Antibody designs against a Micromonosporaceae SWIM-type domain protein

The target was a SWIM-type domain-containing protein from Micromonosporaceae, possibly a single domain of it, and the binder was an antibody Fv.

Target sequence: MRLSFDPEEPPEDPPAECVSPTVWRLSYRLHRSHQLAVADRCTCGDPFPCSSRRLVERGFLAALGVNTEVGRPGDLLDRLTQEER

Starting binder: VH: EVQLQESGPSLVKPSQTLSLTCSVTGDSIGSDYLSWIRKFPGNKLEYMGYILGKEFTYYHPSLKSRISITRDTSKNQYYLQLNSVTTEDTATYYCARAQLLYWGQGTSVTVSS VL: DIVLTQSPATLSVTPGDSVSLSCRASQSVSNKLHWYQQKSHESPRLLIKYASQSLSGIPSRFSGSGSGTDFTLSINSVETEDFGMYFCQQSKQLPRTFGGGTKLEIK

Modelled complex:
């Protein structure tokens, strides 16, 4: 399976292969709000990379139709929505 | 603390397949992506490609017919396979992650008869 | 592919000098240009991300500037530990590409 984007520079709009645009857009917004800041910290204040960045990676994979968790996919969407707040 | 370490043969004959391993410690690789980069003699760096998750890959167009990047989550390892090597594939090979912030030490590979 | 051209290829200086290293892109990379240092027998070390964002543990004498096609890495008062290779790298477009490097060496 080929990708047309860089995971560290994701497009805001879901790519053509995306099966869940909602999960993609939530993951993108979380990605943008959790970036490397000064002093090796994430913009959220946690050490970089923070736990939200791991959630972002799972979110992009899930939006592309990849099952990335042993748990239930709905839990990922709930967590992404919660972190967006 | 996440650490990366490349391993594999230091000498490979032309036309053979180069196989390298990137071992990750300090974190699970289940949702991570990983890049392979190589440095040729003369200090030229080339981005070879990445793997995201189990099966999502990007390969440099010049390598697409010969390269394979894979992983094994049970061993916490990523793999690079480069088929049909020539002397022009002689380089130091690195794995890297987190926006190329974290790099392995590199492994030197010579392709020679 | 986006070609990154670094100049000069070699820069010979005395410790204490201030220097600027140039990186020019064949097309705009916006701010998606990053700088690495690589000393002999070491892996590349990220110094500056997104043209001007400094990383933790990087001495304040290193700074980056520019956008679009023209970028500069500045080192104020070079120290002996700074000698080595410097590479720019763009992440605007796949494949990610690196410049040819500038060797910073003692005069």
């Amino acid at each position: 399976m080929r990708l047309s984007f860089d995971p560290e520079e994701p497009p805001e709009d879901p790519p053509a292969e995306c099966v869940s645009p909602t999960v993609w857009r939530l993951s993108y917004r979380l990605h943008r709000s959790h970036q490397l800041a000064v002093a090796d910290r994430c913009t959220c204040g946690d050490p970089f990379p923070c736990s939200s960045r791991r959630l972002v990676e799972r979110g992009f994979l899930a939006a592309l139709g990849v099952n990335t968790e042993v748990g239930r996919p709905g839990d990922l969407l709930d967590r992404l929505t919660q972190e967006e707040r | 603390e996440v650490q990366l370490q490349e391993s594999g043969p230091s000498l490979v004959k032309p036309s053979q397949t180069l196989s390298l391993t990137c071992s990750v410690t300090g974190d699970s690789i289940g949702s991570d992506y990983l890049s392979w980069i190589r440095k040729f003699p003369g200090n030229k760096l080339e981005y070879m490609g990445y793997i995201l998750g189990k099966e999502f890959t990007y390969y440099h167009p010049s390598l697409k017919s010969r390269i394979s990047i894979t992983r094994d989550t049970s061993k916490n390892q990523y793999y690079l396979q480069l088929n049909s090597v020539t002397t022009e594939d002689t380089a130091t090979y690195y794995c890297a992650r987190a926006q190329l912030l974290y790099w392995g030490q590199g492994t030197s590979v010579t392709v020679s008869s | 592919d986006i070609v990154l051209t670094q100049s000069p290829a070699t820069l010979s200086v005395t410790p204490g000098d201030s220097v600027s290293l140039s990186c020019r892109a064949s097309q705009s990379v916006s701010n998606k240009l990053h700088w690495y240092q690589q000393k002999s027998h070491e892996s590349p070390r990220l110094l500056i991300k997104y043209a001007s964002q400094s990383l933790s543990g990087i001495p304040s004498r290193f700074s980056g500037s520019g956008s679009g096609t023209d970028f500069t890495l500045s080192i104020n008062s070079v120290e002996t530990e700074d000698f080595g290779m410097y590479f720019c790298q763009q992440s605007k477009q796949l494949p990610r590409t690196f410049g040819g490097g500038t060797k910073l060496e003692i005069k």

The site spanned the target's N-terminal stretch from M1 to E9, a loop around L36 and a helix carrying R54, E57 and L61. Binder residues are marked HC (heavy chain) or LC (light chain) and numbered sequentially along each chain; unmarked residues are the target's. All structures and binding effects here were computed, and none was measured. Each design was built on and compared with the incumbent, the best design so far.

The first design combined HC E55I and LC L94R. The glutamate had grazed M1, and the leucine had packed against F5 and D6. Predicted affinity was lower. No reliable pose emerged, so neither swap could be singled out.

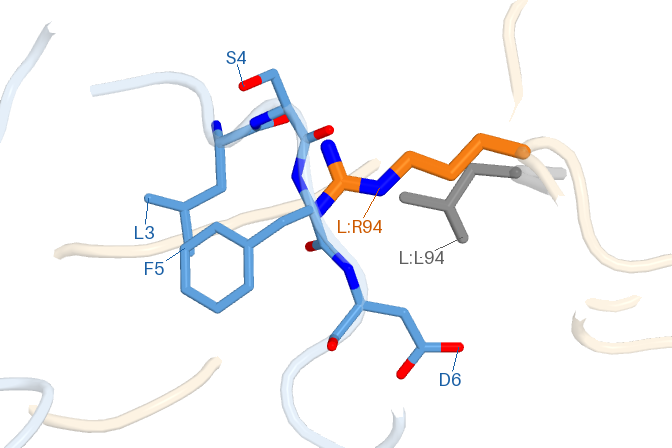
LC L94R near L3, S4, F5 and D6, laid onto the earlier pose, with the old side chain gray, the new one orange and target residues blue. Only one of the repeated predictions is pictured each time, with dashes for its possible hydrogen bonds; a bond that most other predictions lack is treated as absent in the text.

LC S91N replaced a serine that hydrogen-bonded to E9. The swap was predicted to be neutral. Asparagine bonded to E8 instead, apparently an even trade between neighboring carboxylates.

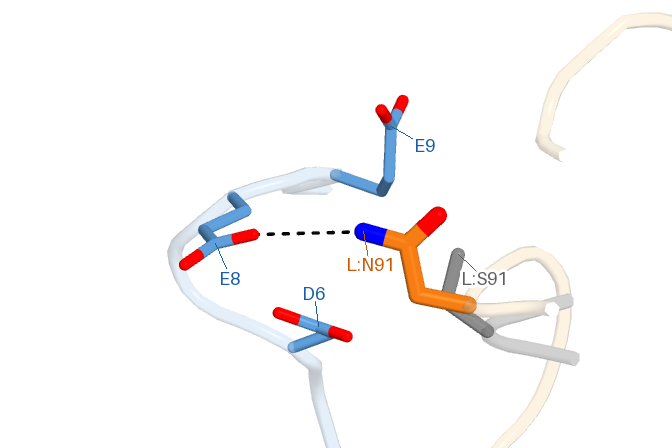
LC S91N with D6, E8 and E9.

HC E55M came with LC Y50K, replacing the glutamate near M1 and a tyrosine that packed against and hydrogen-bonded to E9. The pair was predicted to weaken binding. Lysine might have seemed suited to this acidic patch, but there was no dependable pose to explain the result.

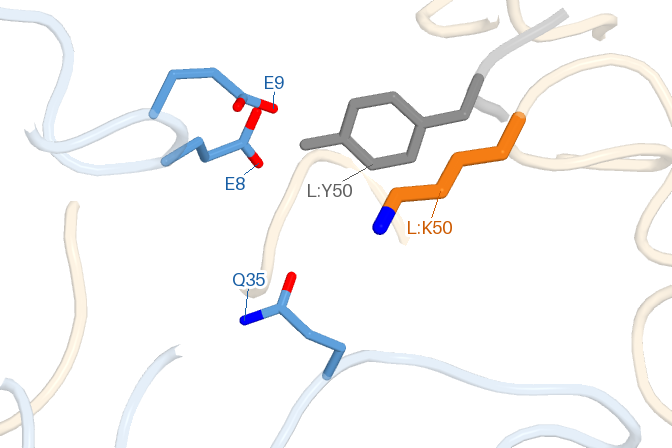
LC Y50K with E8, E9 and Q35.

HC Y58Q removed a ring that only brushed L3. The predicted effect was negative, and the pose was uncertain. So light a contact did not explain the loss, though the tyrosine may have supported CDR-H2.

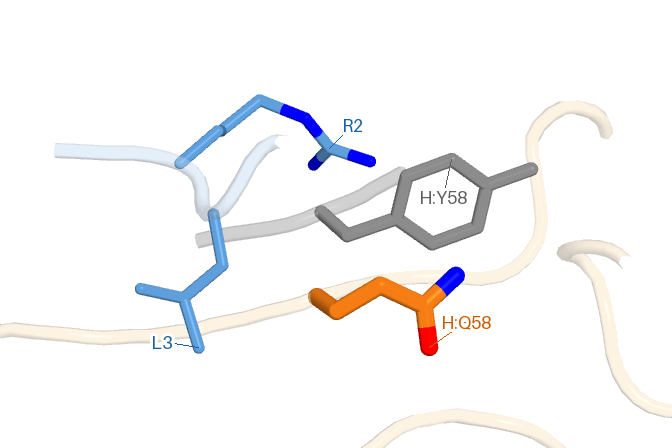
HC Y58Q with R2 and L3.

LC S56A took the hydroxyl from a serine resting against A39 and D40. Predicted affinity was essentially unchanged. Alanine made only faint contact with both, suggesting that this packing contributed little.

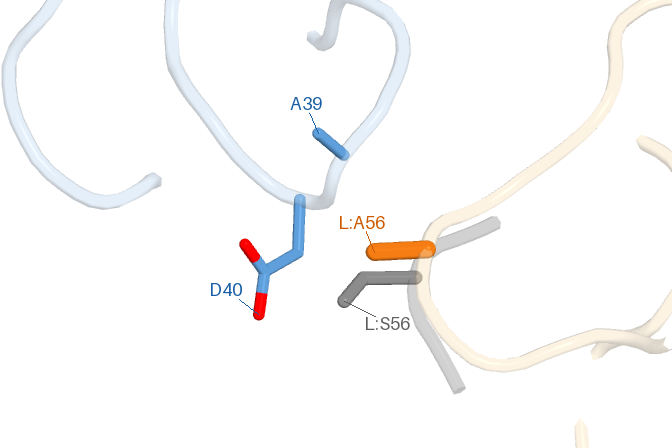
LC S56A with A39 and D40.

HC L52W enlarged a leucine that lay against L3, P7 and L61. It was predicted to strengthen binding and became the incumbent. Tryptophan kept those partners and reached F5, F60 and L64, probably filling the hydrophobic space between the N-terminal stretch and the helix more completely. The gain came despite lost hydrogen bonds from HC Y50 and HC T57 to the backbone of F5 and L3, respectively.

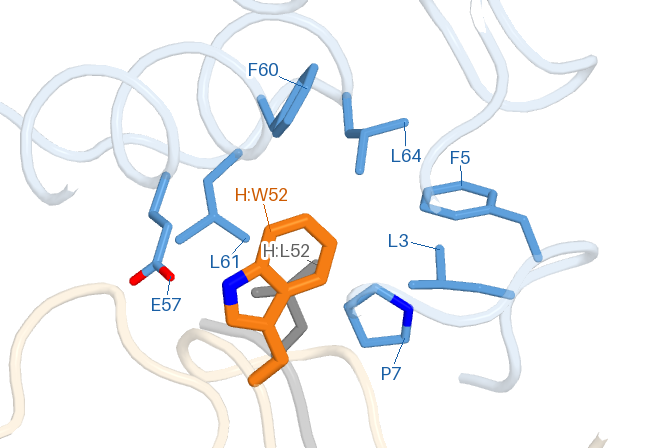
HC L52W with L3, F5, P7, F60, L61 and L64.

HC F56Y added a hydroxyl to a ring packed against M1, L3, L61, L64 and V66. The predicted effect was neutral. Tyrosine kept the same neighbors, and its hydroxyl apparently found no useful partner.

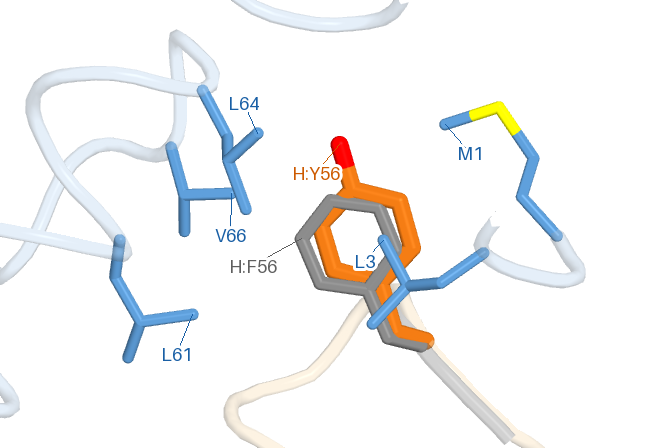
HC F56Y with M1, L3, L61, L64 and V66.

HC F56A removed that same ring, alongside HC I29F at a position with no stable target contact. Predicted affinity was higher, and both swaps were kept. HC F29 made a backbone hydrogen bond with R54, while HC A56 touched only L3. The hydrogen bonds to the F5 and L3 backbone returned, although the HC D27 salt bridge to R54 was lost. Alanine may have eased crowding beside HC W52, but neither swap was tested alone.

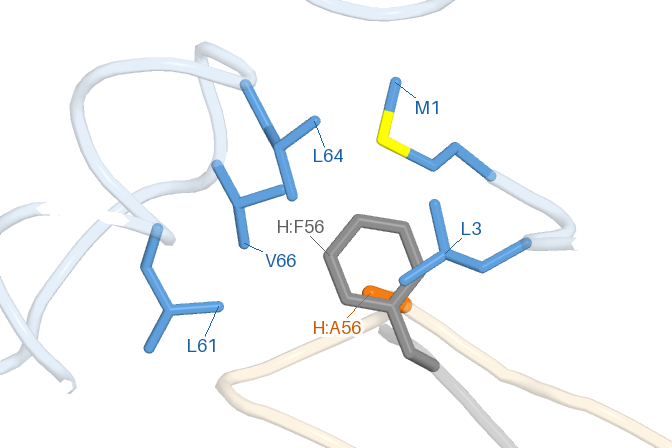
HC F56A with M1, L3, L61, L64 and V66.

HC G30T gave a side chain to a glycine that skimmed R54. The swap was predicted to be beneficial and was carried forward. Threonine still hardly touched R54, while LC K49 gained a salt bridge to E8 and other E8 contacts were lost. These shifts offered no clear explanation, though threonine may have stiffened CDR-H1.

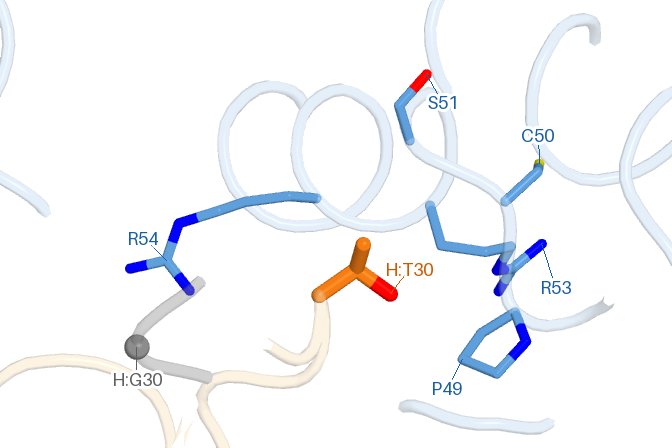
HC G30T near P49, R53 and R54, with the old binder laid onto the new pose.

HC L100M was paired with LC Y50L. The leucine had no consistent target contact, whereas the tyrosine by then hydrogen-bonded to E8 and E9. The predicted effect was positive, making this the incumbent. HC M100 only grazed E8, LC L50 had no lasting contact, and LC S91 lost its bond to E9. Elsewhere, HC Y33 regained packing on E8 and HC Q99 met L36, so the pair may have helped indirectly.

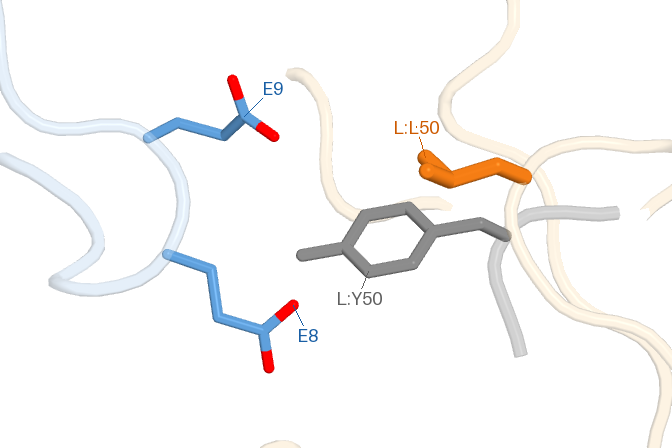
LC Y50L with E8 and E9.

HC K54H and LC R96N replaced a lysine at the fringe of N67 and an arginine salt-bridged to D6 and E8. Predicted affinity was far lower. Histidine remained peripheral, and asparagine managed only a hydrogen bond to D6. Losing a positive charge among these carboxylates was the likelier cause, though the swaps were not separated.

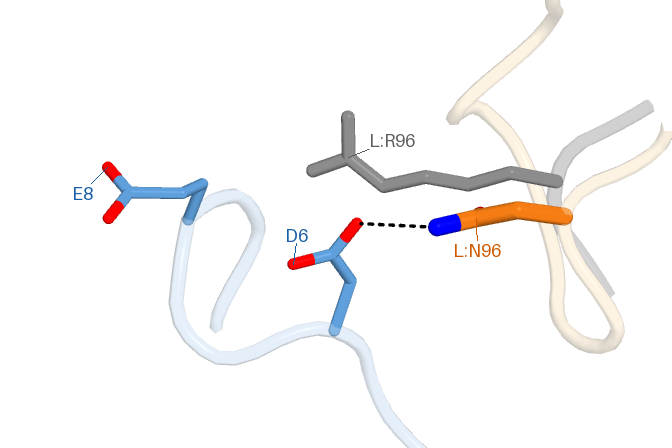
LC R96N with D6 and E8.

HC Y33F altered a tyrosine that packed against P7 and E8 and hydrogen-bonded to E8. This was predicted to be deleterious. Phenylalanine preserved that packing but could not donate the bond, which pointed to a real role for the hydroxyl. HC F29 also lost contact with R53 and E57.

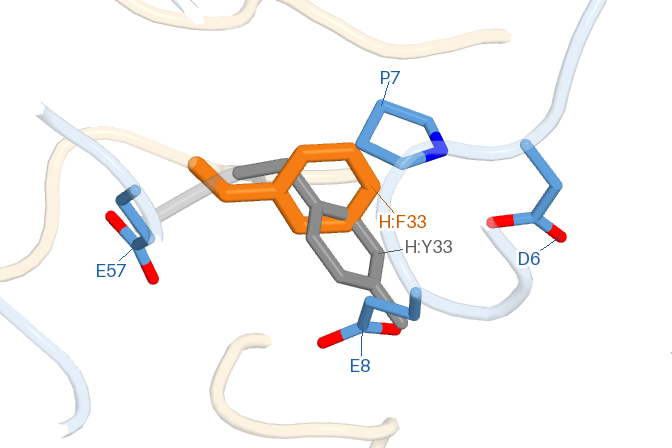
HC Y33F with D6, P7, E8 and E57.

HC D32L and LC S54L replaced an aspartate close to the like-charged E57 and a serine skirting A37, V38 and A39. Together they were predicted to weaken binding. HC L32 packed against E57, R58 and L61, and LC L54 made a backbone bond with A39. However, HC F29 lost its packing on P49, R53 and E57, which may have outweighed relief of the repulsion.

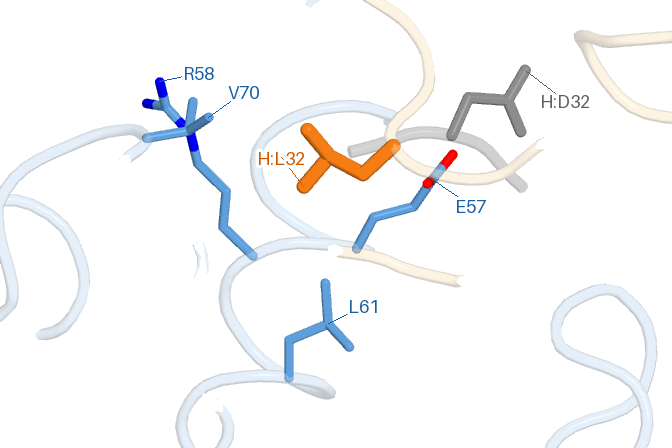
HC D32L with E57, R58 and L61.

HC T30N and HC T57W changed two threonines, the former now hydrogen-bonded to E69 and the latter paired backbone to backbone with M1 and L3. The predicted effect was strongly negative. Asparagine moved toward P49 and R54, while tryptophan packed against M1, L3, L61 and V66. The backbone pairing vanished and HC F29 lost packing, so the new contacts probably came at the cost of the original fit.

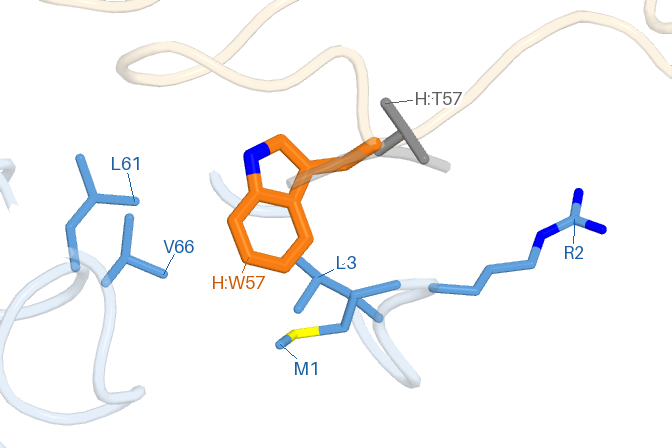
HC T57W with M1, L3, L61 and V66.

HC Y50T came with HC G53F. The tyrosine had packed on P7 and bonded to the F5 backbone, and the glycine had just reached L61. The pair was predicted to weaken binding greatly. Threonine made no stable contact, while phenylalanine met R58, L61 and T68, and HC F29 lost its helix packing. The missing tyrosine, the added bulk or both could have been responsible.

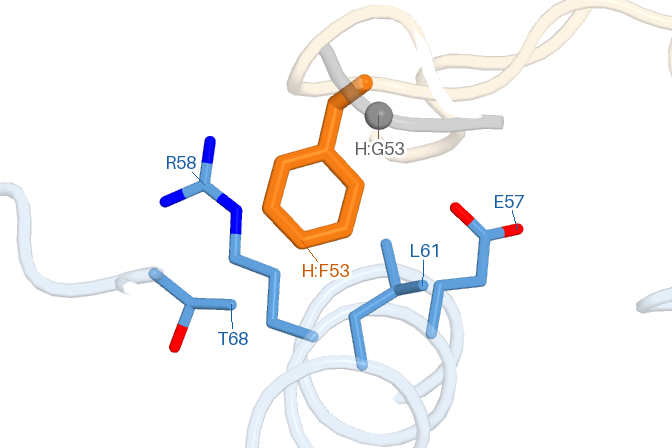
HC G53F with E57, R58, L61 and T68.

The best design overall was the incumbent reached with HC L100M and LC Y50L, which also carried HC I29F, HC G30T, HC L52W and HC F56A. Its predicted affinity was far higher than the starting binder's, and its interface was modelled with confidence.

Final binder: VH: EVQLQESGPSLVKPSQTLSLTCSVTGDSFTSDYLSWIRKFPGNKLEYMGYIWGKEATYYHPSLKSRISITRDTSKNQYYLQLNSVTTEDTATYYCARAQMLYWGQGTSVTVSS VL: DIVLTQSPATLSVTPGDSVSLSCRASQSVSNKLHWYQQKSHESPRLLIKLASQSLSGIPSRFSGSGSGTDFTLSINSVETEDFGMYFCQQSKQLPRTFGGGTKLEIK

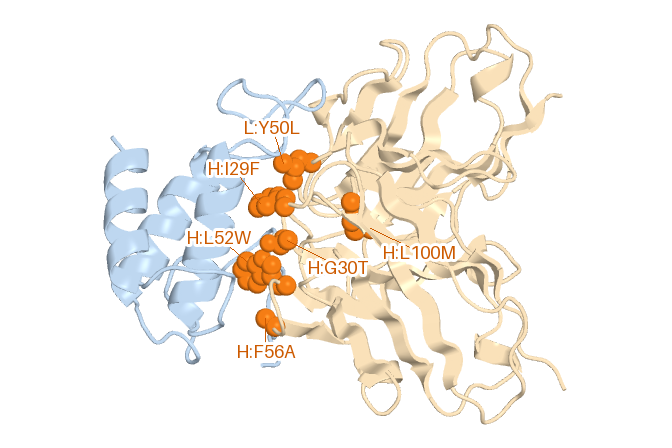
The final complex, with the target pale blue, the binder pale orange and side chains that differ from the start as orange spheres.

The predictions favored a large aromatic at HC 52 against L3, F5, P7, F60 and L61, and a hydroxyl-bearing ring at HC 33 for E8. Those preferences rested on single swaps, as did threonine over glycine at HC 30 and keeping HC Y58. Paired swaps gave less direct support for a positive charge at LC 96 against D6 and E8, tyrosine at HC 50, and backbone pairing of HC T57 with M1 and L3. They also favored phenylalanine at HC 29 against the helix together with alanine at HC 56, and HC M100 together with LC L50. The predictions argued against stripping polar partners from D6 and E8 indiscriminately, and against adding bulk at HC 32, HC 53 or HC 57 where the new contacts cost HC F29 its packing.